# A nanobody against the helices of prefoldin subunit alpha

A glutamine, ringed by nanobody side chains, marks this helical site on prefoldin subunit alpha from a Candidatus Aenigmatarchaeota archaeon. Every structure and binding outcome here comes from computation, not experiment.

Target sequence: MADKKEMQEKFMLYRILESKLDALAKQRDLVSNKIIEILSTISSIEEIENNQDVLFKLGAEAYTFGTVTDKDKILVEIGAGIVVEKPIGEGKESLKKRKNELENTLKEIQINISEISNAMGQLGPELNEMYKNSGQDIAE

Starting nanobody: EVQLQASGGGLVQAGGSLRLSCAASRSIPKFFWAGWYRQAPGKQRELVASILSSGSTNYPDSVKGRFAISRDNAENTVYLQMNSLKPEDTAVYYCNTLTTEVKFFWGQGTQVTVSS

Numbering is sequential along each chain, not by an antibody scheme. The glutamine, target Gln122, initially meets binder Trp33 in CDR1 and Ser50, Leu52 and Ser56 in CDR2. Nearby, target Leu13, Leu17, Ile116 and Ala119 offer CDR3 a hydrophobic surface. Each trial edits the best nanobody so far, called the template, and is compared with it.

## The loops beside target Lys20 and Gln122

Trial 1, Ser56Asn + Thr100Gly + Val102Ala, ranks better and becomes the template. In CDR3, Val102 has no steady contact, whereas Ala102 rests against target Ile16, Leu17 and Lys20, hydrogen-bonding to the lysine through its backbone. Gly100 grazes target Leu13, and Asn56 keeps the backbone bond to target Gln122. Smaller side chains may let CDR3 settle closer, though no edit is isolated.

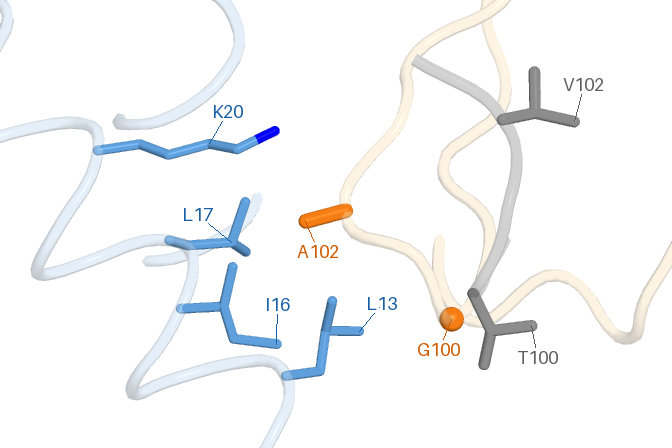
Val102Ala and Thr100Gly (old side chains gray, new orange) by target Leu13, Ile16, Leu17 and Lys20 (blue), with the old binder laid onto the new pose. Each close-up shows one of several predicted models, with close polar atoms joined by dashes; the discussion ignores those that don't recur across predictions.

Trial 2, Ser50Val + Ser54Thr + Asn56Arg + Thr57Ile, comes out far behind in the prediction. No reliable pose emerges for this altered CDR2. In the template, Ser50 and Ser54 hydrogen-bond to target Gln122 and Glu126 respectively; valine lacks the hydroxyl, and arginine may crowd the loop.

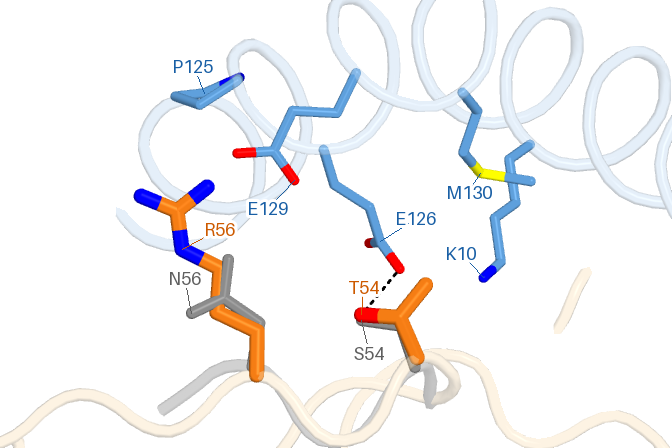
Ser54Thr and Asn56Arg near target Lys10, Glu126 and Glu129.

Trial 3, Phe31Met + Ala34Thr + Thr99Asp + Lys103Glu, has higher predicted affinity, and all its edits carry forward. In CDR3, Glu103 forms a salt bridge with target Lys20 where Lys103 had no steady partner, so the charge reversal plausibly helps. Asp99 only brushes target Leu13, and CDR1's Met31 and Thr34 make no lasting contact. Binder Asn56 gains a hydrogen bond to target Gln122, while Ala102 stops packing against the lysine.

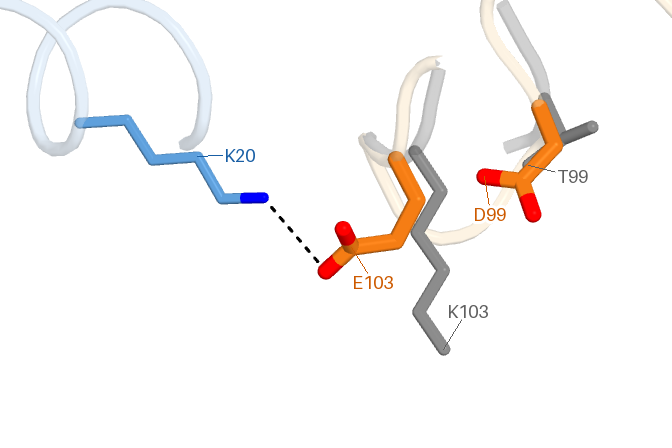
Thr99Asp and Lys103Glu with target Lys20.

## The helix carrying target Leu13

Trial 4, Phe32Trp + Gly100Arg + Ala102Arg, is far inferior by the score. CDR1's Trp32 keeps target Lys10 and Leu13 and adds Glu6 and Glu9. Arg102 lies against target Leu13 and Ile16, Arg100 finds no partner, and binder Asn96 gains a hydrogen bond to target Glu115. Positive charge near target Lys20, or Asn56's lost bond to target Gln122, may outweigh the wider contact.

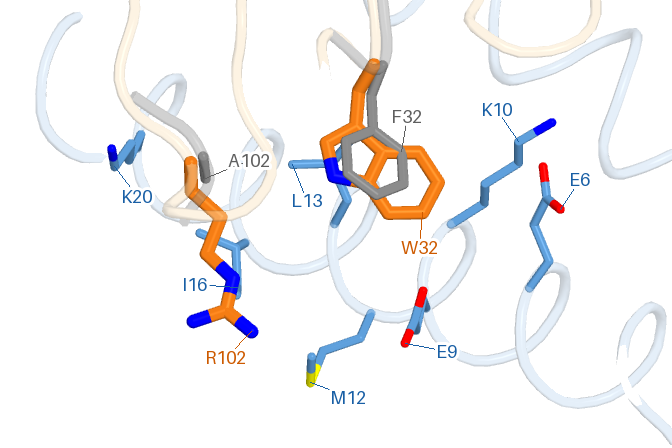
Phe32Trp and Ala102Arg along target Glu9, Lys10, Leu13, Ile16 and Lys20.

With trial 5, Ser50Leu + Thr57Leu + Leu98Ser + Glu103Arg, predicted affinity is much lower. The pose is uncertain, but the edits remove Ser50's hydroxyl, take away the CDR3 leucine covering target Leu17, and replace the acidic partner of target Lys20 with a positive charge.

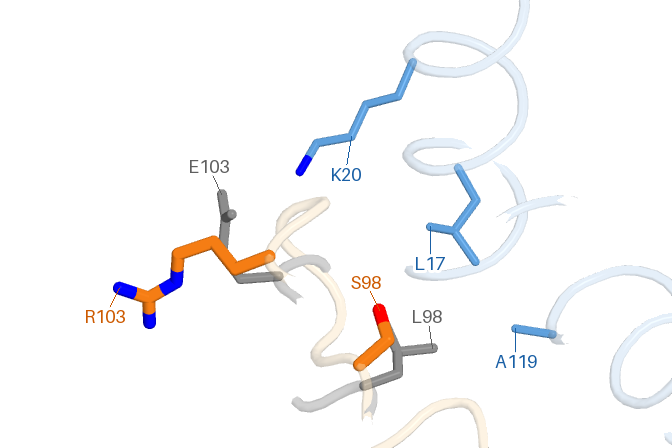
Leu98Ser and Glu103Arg laid onto the template's pose, near target Leu17, Lys20 and Ala119.

Trial 6, Phe32Tyr + Ile51Gly + Leu98Ile, ranks worse. Tyr32 trades packing against target Lys10 for a hydrogen bond to Glu9, and Ile98 reaches target Leu13 as well as Leu17. However, binder Ser53 loses its bond to target Lys10, and binder Phe104 leaves target Ala119. Glycine may also loosen CDR2.

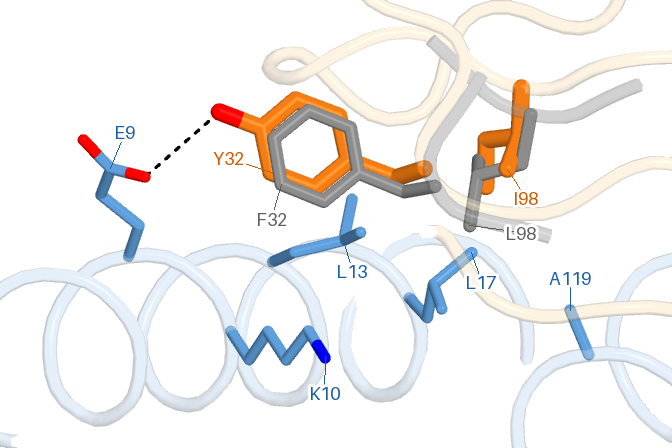
Phe32Tyr and Leu98Ile with target Glu9, Lys10, Leu13 and Leu17.

Trial 7, Ser50Gly + Ala102Tyr + Phe104Asn, falls far behind in the prediction and cannot be placed confidently. CDR3's Phe104 spans target Leu17, Glu115, Ile116 and Ala119 in the template, a mostly hydrophobic patch that small, polar asparagine probably covers poorly.

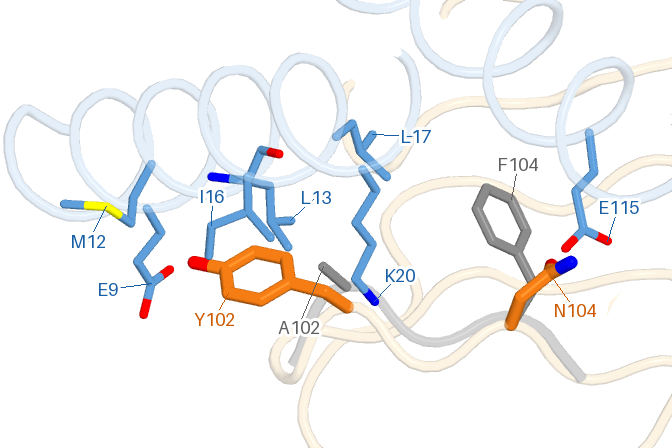
Ala102Tyr and Phe104Asn laid onto the template's pose, by target Ile16, Leu17 and Glu115.

## CDR2 and the patch under binder Phe104

Trial 8, Ser50Tyr + Ser53Gly + Glu101Leu, ranks far worse. The nanobody shifts, with Tyr50 hydrogen-bonding to target Lys10 and Glu126 instead of Gln122, and Gly53's backbone to target Glu9. Binder Trp33 also loses its bond to the glutamine, and CDR3's Leu101 makes no steady contact. Tyrosine may be too large for the original arrangement.

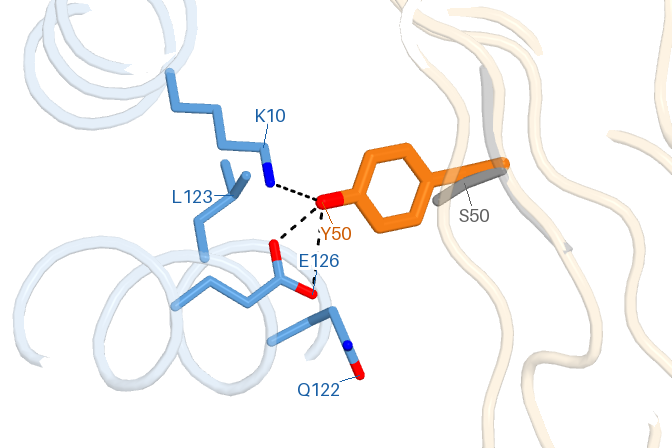
Ser50Tyr among target Lys10, Gln122, Leu123 and Glu126, with the old binder laid onto the new pose.

Trial 9, Phe32Tyr + Ser50Thr + Asn58Ile + Phe104Leu, has much lower predicted affinity. Threonine keeps a hydroxyl and leucine stays hydrophobic, so shape may matter as well as chemistry, but without a dependable pose the cause remains open.

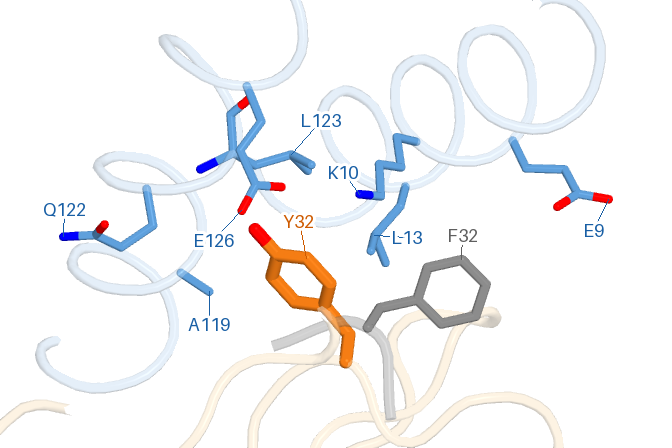
Phe32Tyr with target Glu9, Lys10 and Leu13.

Trial 10, Asn58Leu + Leu98Met + Phe104Tyr, is greatly inferior by the score. Met98 extends from target Leu17 to Leu13 and Ala119, but Tyr104 only skims the patch phenylalanine covered, perhaps because its hydroxyl is costly to bury. CDR2 position 58 stays peripheral, and Asn56 loses a hydrogen bond to target Gln122.

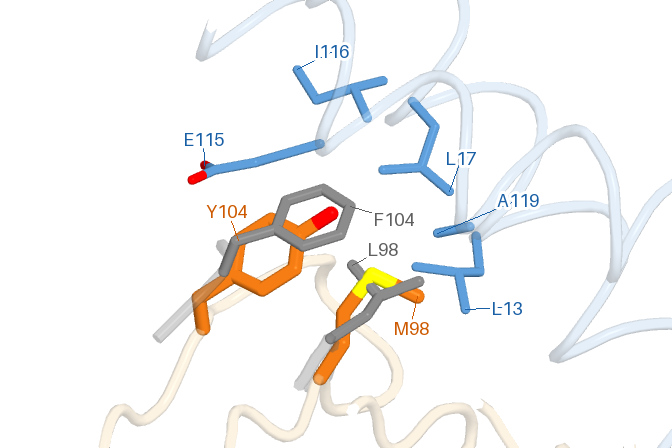
Phe104Tyr and Leu98Met by target Leu13, Leu17, Glu115, Ile116 and Ala119.

Trial 11, Ser50Gly + Ser54Leu + Thr57Asn + Ala102Val, ranks much worse and yields no trustworthy pose. CDR2 gives up the hydroxyls that engage target Gln122 and Glu126, and position 102 regains the valine that lacked steady contact at the start.

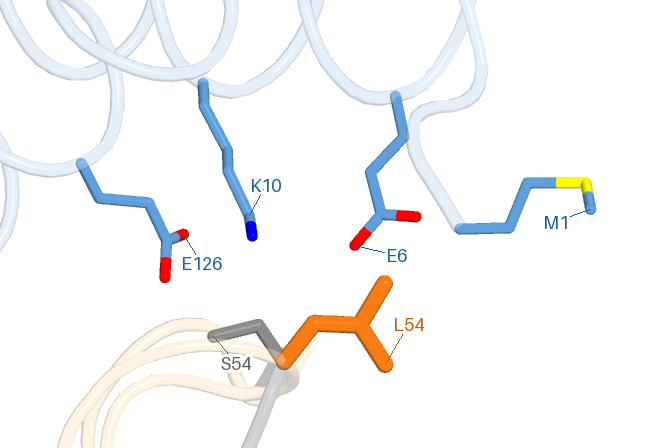
Ser54Leu laid onto the template's pose, near target Glu6, Lys10 and Glu126.

## Binder Trp33 and the helix carrying target Asn118

Trial 12, Trp33Gly + Ser50Trp + Asn58Gly, comes out far behind in the prediction. The template's Trp33 lies across target Asn118, Ala119 and Gln122 and hydrogen-bonds to the glutamine. A tryptophan at position 50 apparently cannot stand in, though the pose is unresolved.

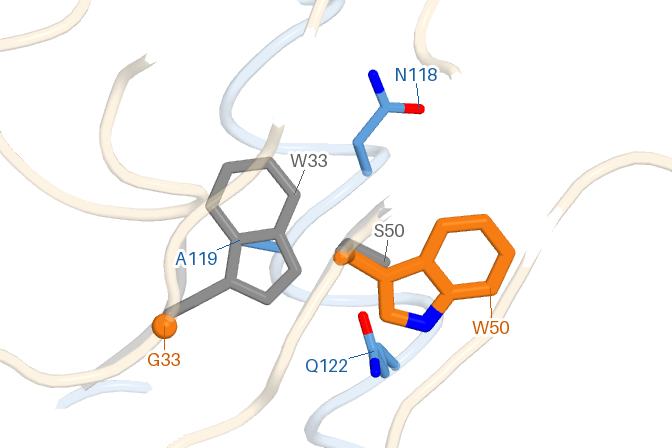
Trp33Gly and Ser50Trp laid onto the template's pose, by target Asn118, Ala119 and Gln122.

For trial 13, Trp33Tyr + Leu52Arg + Asn58His + Glu103Asn, predicted affinity is far lower, and no reliable pose results. Arginine brings charge where Leu52 nestles against target Gln122, Leu123 and Glu126, while neutral Asn103 cannot form the salt bridge with target Lys20. Either could contribute.

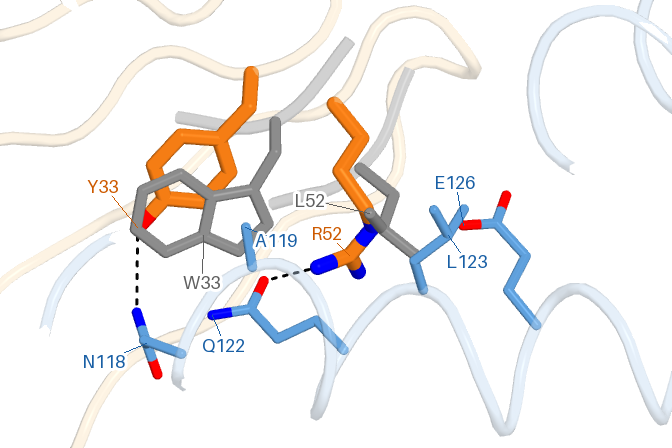
Leu52Arg and Trp33Tyr with target Asn118, Gln122, Leu123 and Glu126.

Trial 14, Lys30Arg + Trp33Tyr + Thr57Asn + Asn96His, is inferior by the score. Glancing contacts become a salt bridge from CDR1's Arg30 to target Glu9 and a hydrogen bond from CDR3's His96 to target Glu115, which Phe104 no longer covers. Tyr33 preserves tryptophan's packing, but both it and Asn56 lose hydrogen bonding to target Gln122, which may matter more than those gains.

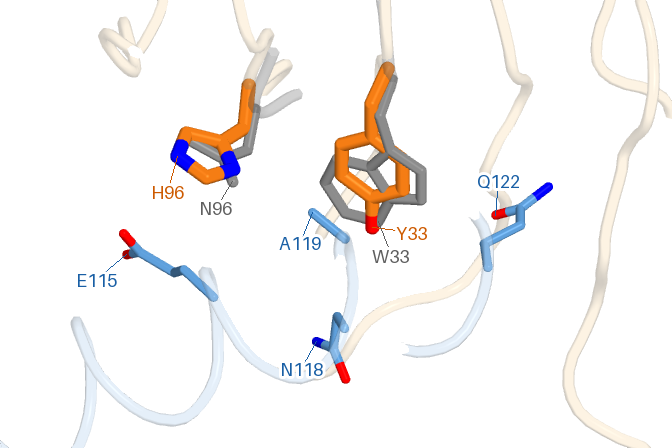
Trp33Tyr and Asn96His by target Glu115, Asn118, Ala119 and Gln122.

## Binder Leu98 and Leu52

Trial 15, Phe32Tyr + Ser54Phe + Thr57Lys + Leu98Gly, ranks far worse. Its placement is uncertain, but glycine presumably leaves target Leu17 less covered, and a phenyl ring cannot reproduce Ser54's hydrogen bond to target Glu126.

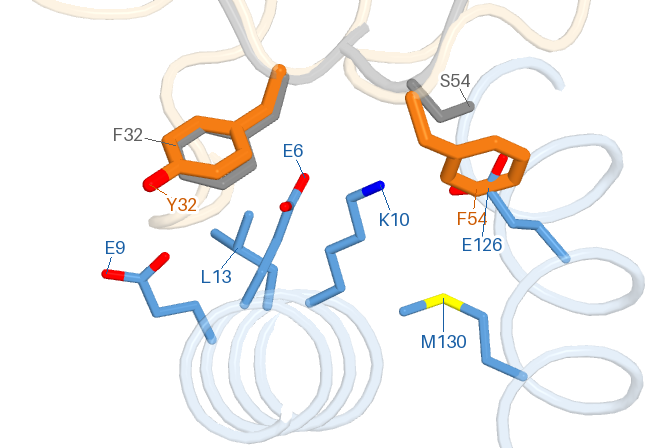
Phe32Tyr and Ser54Phe laid onto the template's pose, near target Glu9, Lys10, Leu13 and Glu126.

Trial 16, Ser50Asp + Ser54Leu + Leu98Phe + Gly100Ser, gives much lower predicted affinity and no dependable pose. Aspartate may bury a charge beside target Gln122, Leu54 has no hydroxyl for target Glu126, and Phe98 may crowd target Leu17.

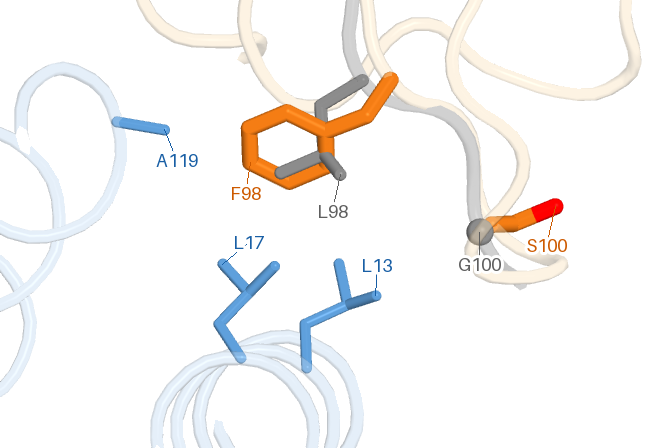
Leu98Phe and Gly100Ser laid onto the template's pose, by target Leu13, Leu17 and Ala119.

Trial 17, Ile51Leu + Leu52Pro + Leu98Tyr, lands far behind in the prediction. With the pose unresolved, explanations are tentative: proline may distort CDR2 where Leu52 meets target Leu123, and tyrosine adds bulk and polarity near target Leu17.

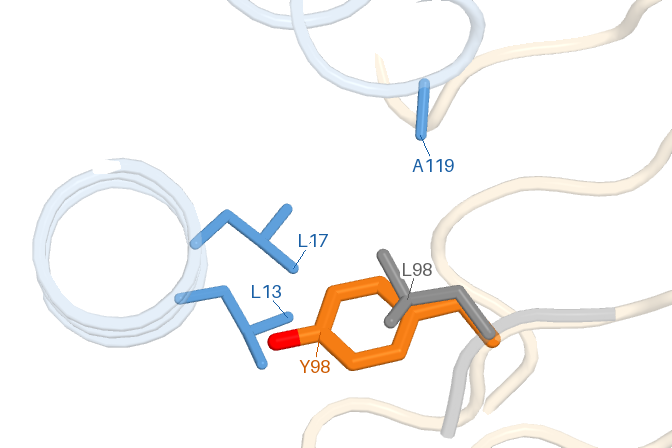
Leu98Tyr laid onto the template's pose, near target Leu13, Leu17 and Ala119.

Trial 18, Trp33Asn + Ser50Tyr + Leu52Asp + Phe104Asn, is far inferior by the score and cannot be placed reliably. Small polar groups replace Trp33, Leu52 and Phe104, probably stripping much of the packing from target Glu115 to Glu126.

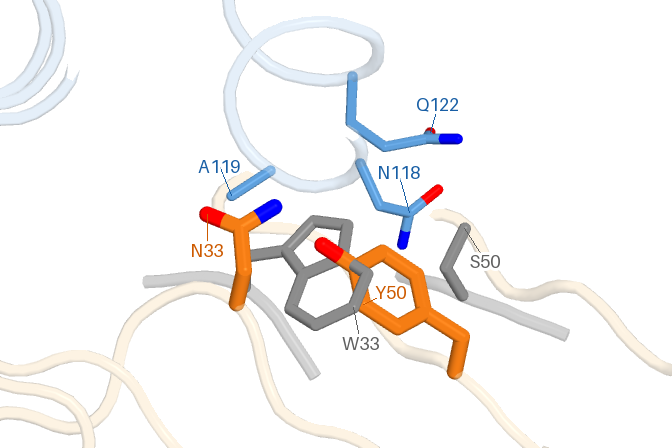
Trp33Asn and Ser50Tyr with target Asn118, Ala119 and Gln122.

## The whole interface

The best design is the template from trial 3, carrying Phe31Met + Ala34Thr + Ser56Asn + Thr99Asp + Thr100Gly + Val102Ala + Lys103Glu. It ranks far better than the start, and its interface is predicted with moderate confidence.

Final nanobody: EVQLQASGGGLVQAGGSLRLSCAASRSIPKMFWTGWYRQAPGKQRELVASILSSGNTNYPDSVKGRFAISRDNAENTVYLQMNSLKPEDTAVYYCNTLDGEAEFFWGQGTQVTVSS

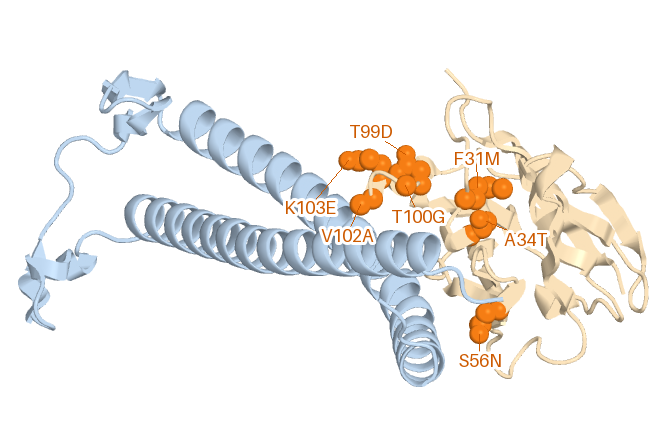
The final complex, target pale blue and binder pale orange, with side chains that differ from the start as orange spheres.

Because edits always come in groups, preferences at single positions are inferences. Around target Gln122, the predictions favor a tryptophan at binder position 33 that both packs and hydrogen-bonds, serine at 50, leucine at 52 and asparagine at 56. Binder Ser53 and Ser54 supply small polar partners for target Lys10 and Glu126. The unedited framework adds Tyr37 and Leu47 at target Asn118, and Trp106 at target Glu115.

Across the hydrophobic surface, the predictions favor binder Phe32, Leu98 and Phe104, with small residues at 100 and 102 and an acid at 103 facing target Lys20. They disfavor added positive charge in CDR3, polar replacements for Phe104, and peripheral contacts gained at the expense of bonds to the glutamine. Binder Ser50 deserves particular caution, since every variant that replaces it, whether with something smaller, similar or larger, ranks far worse.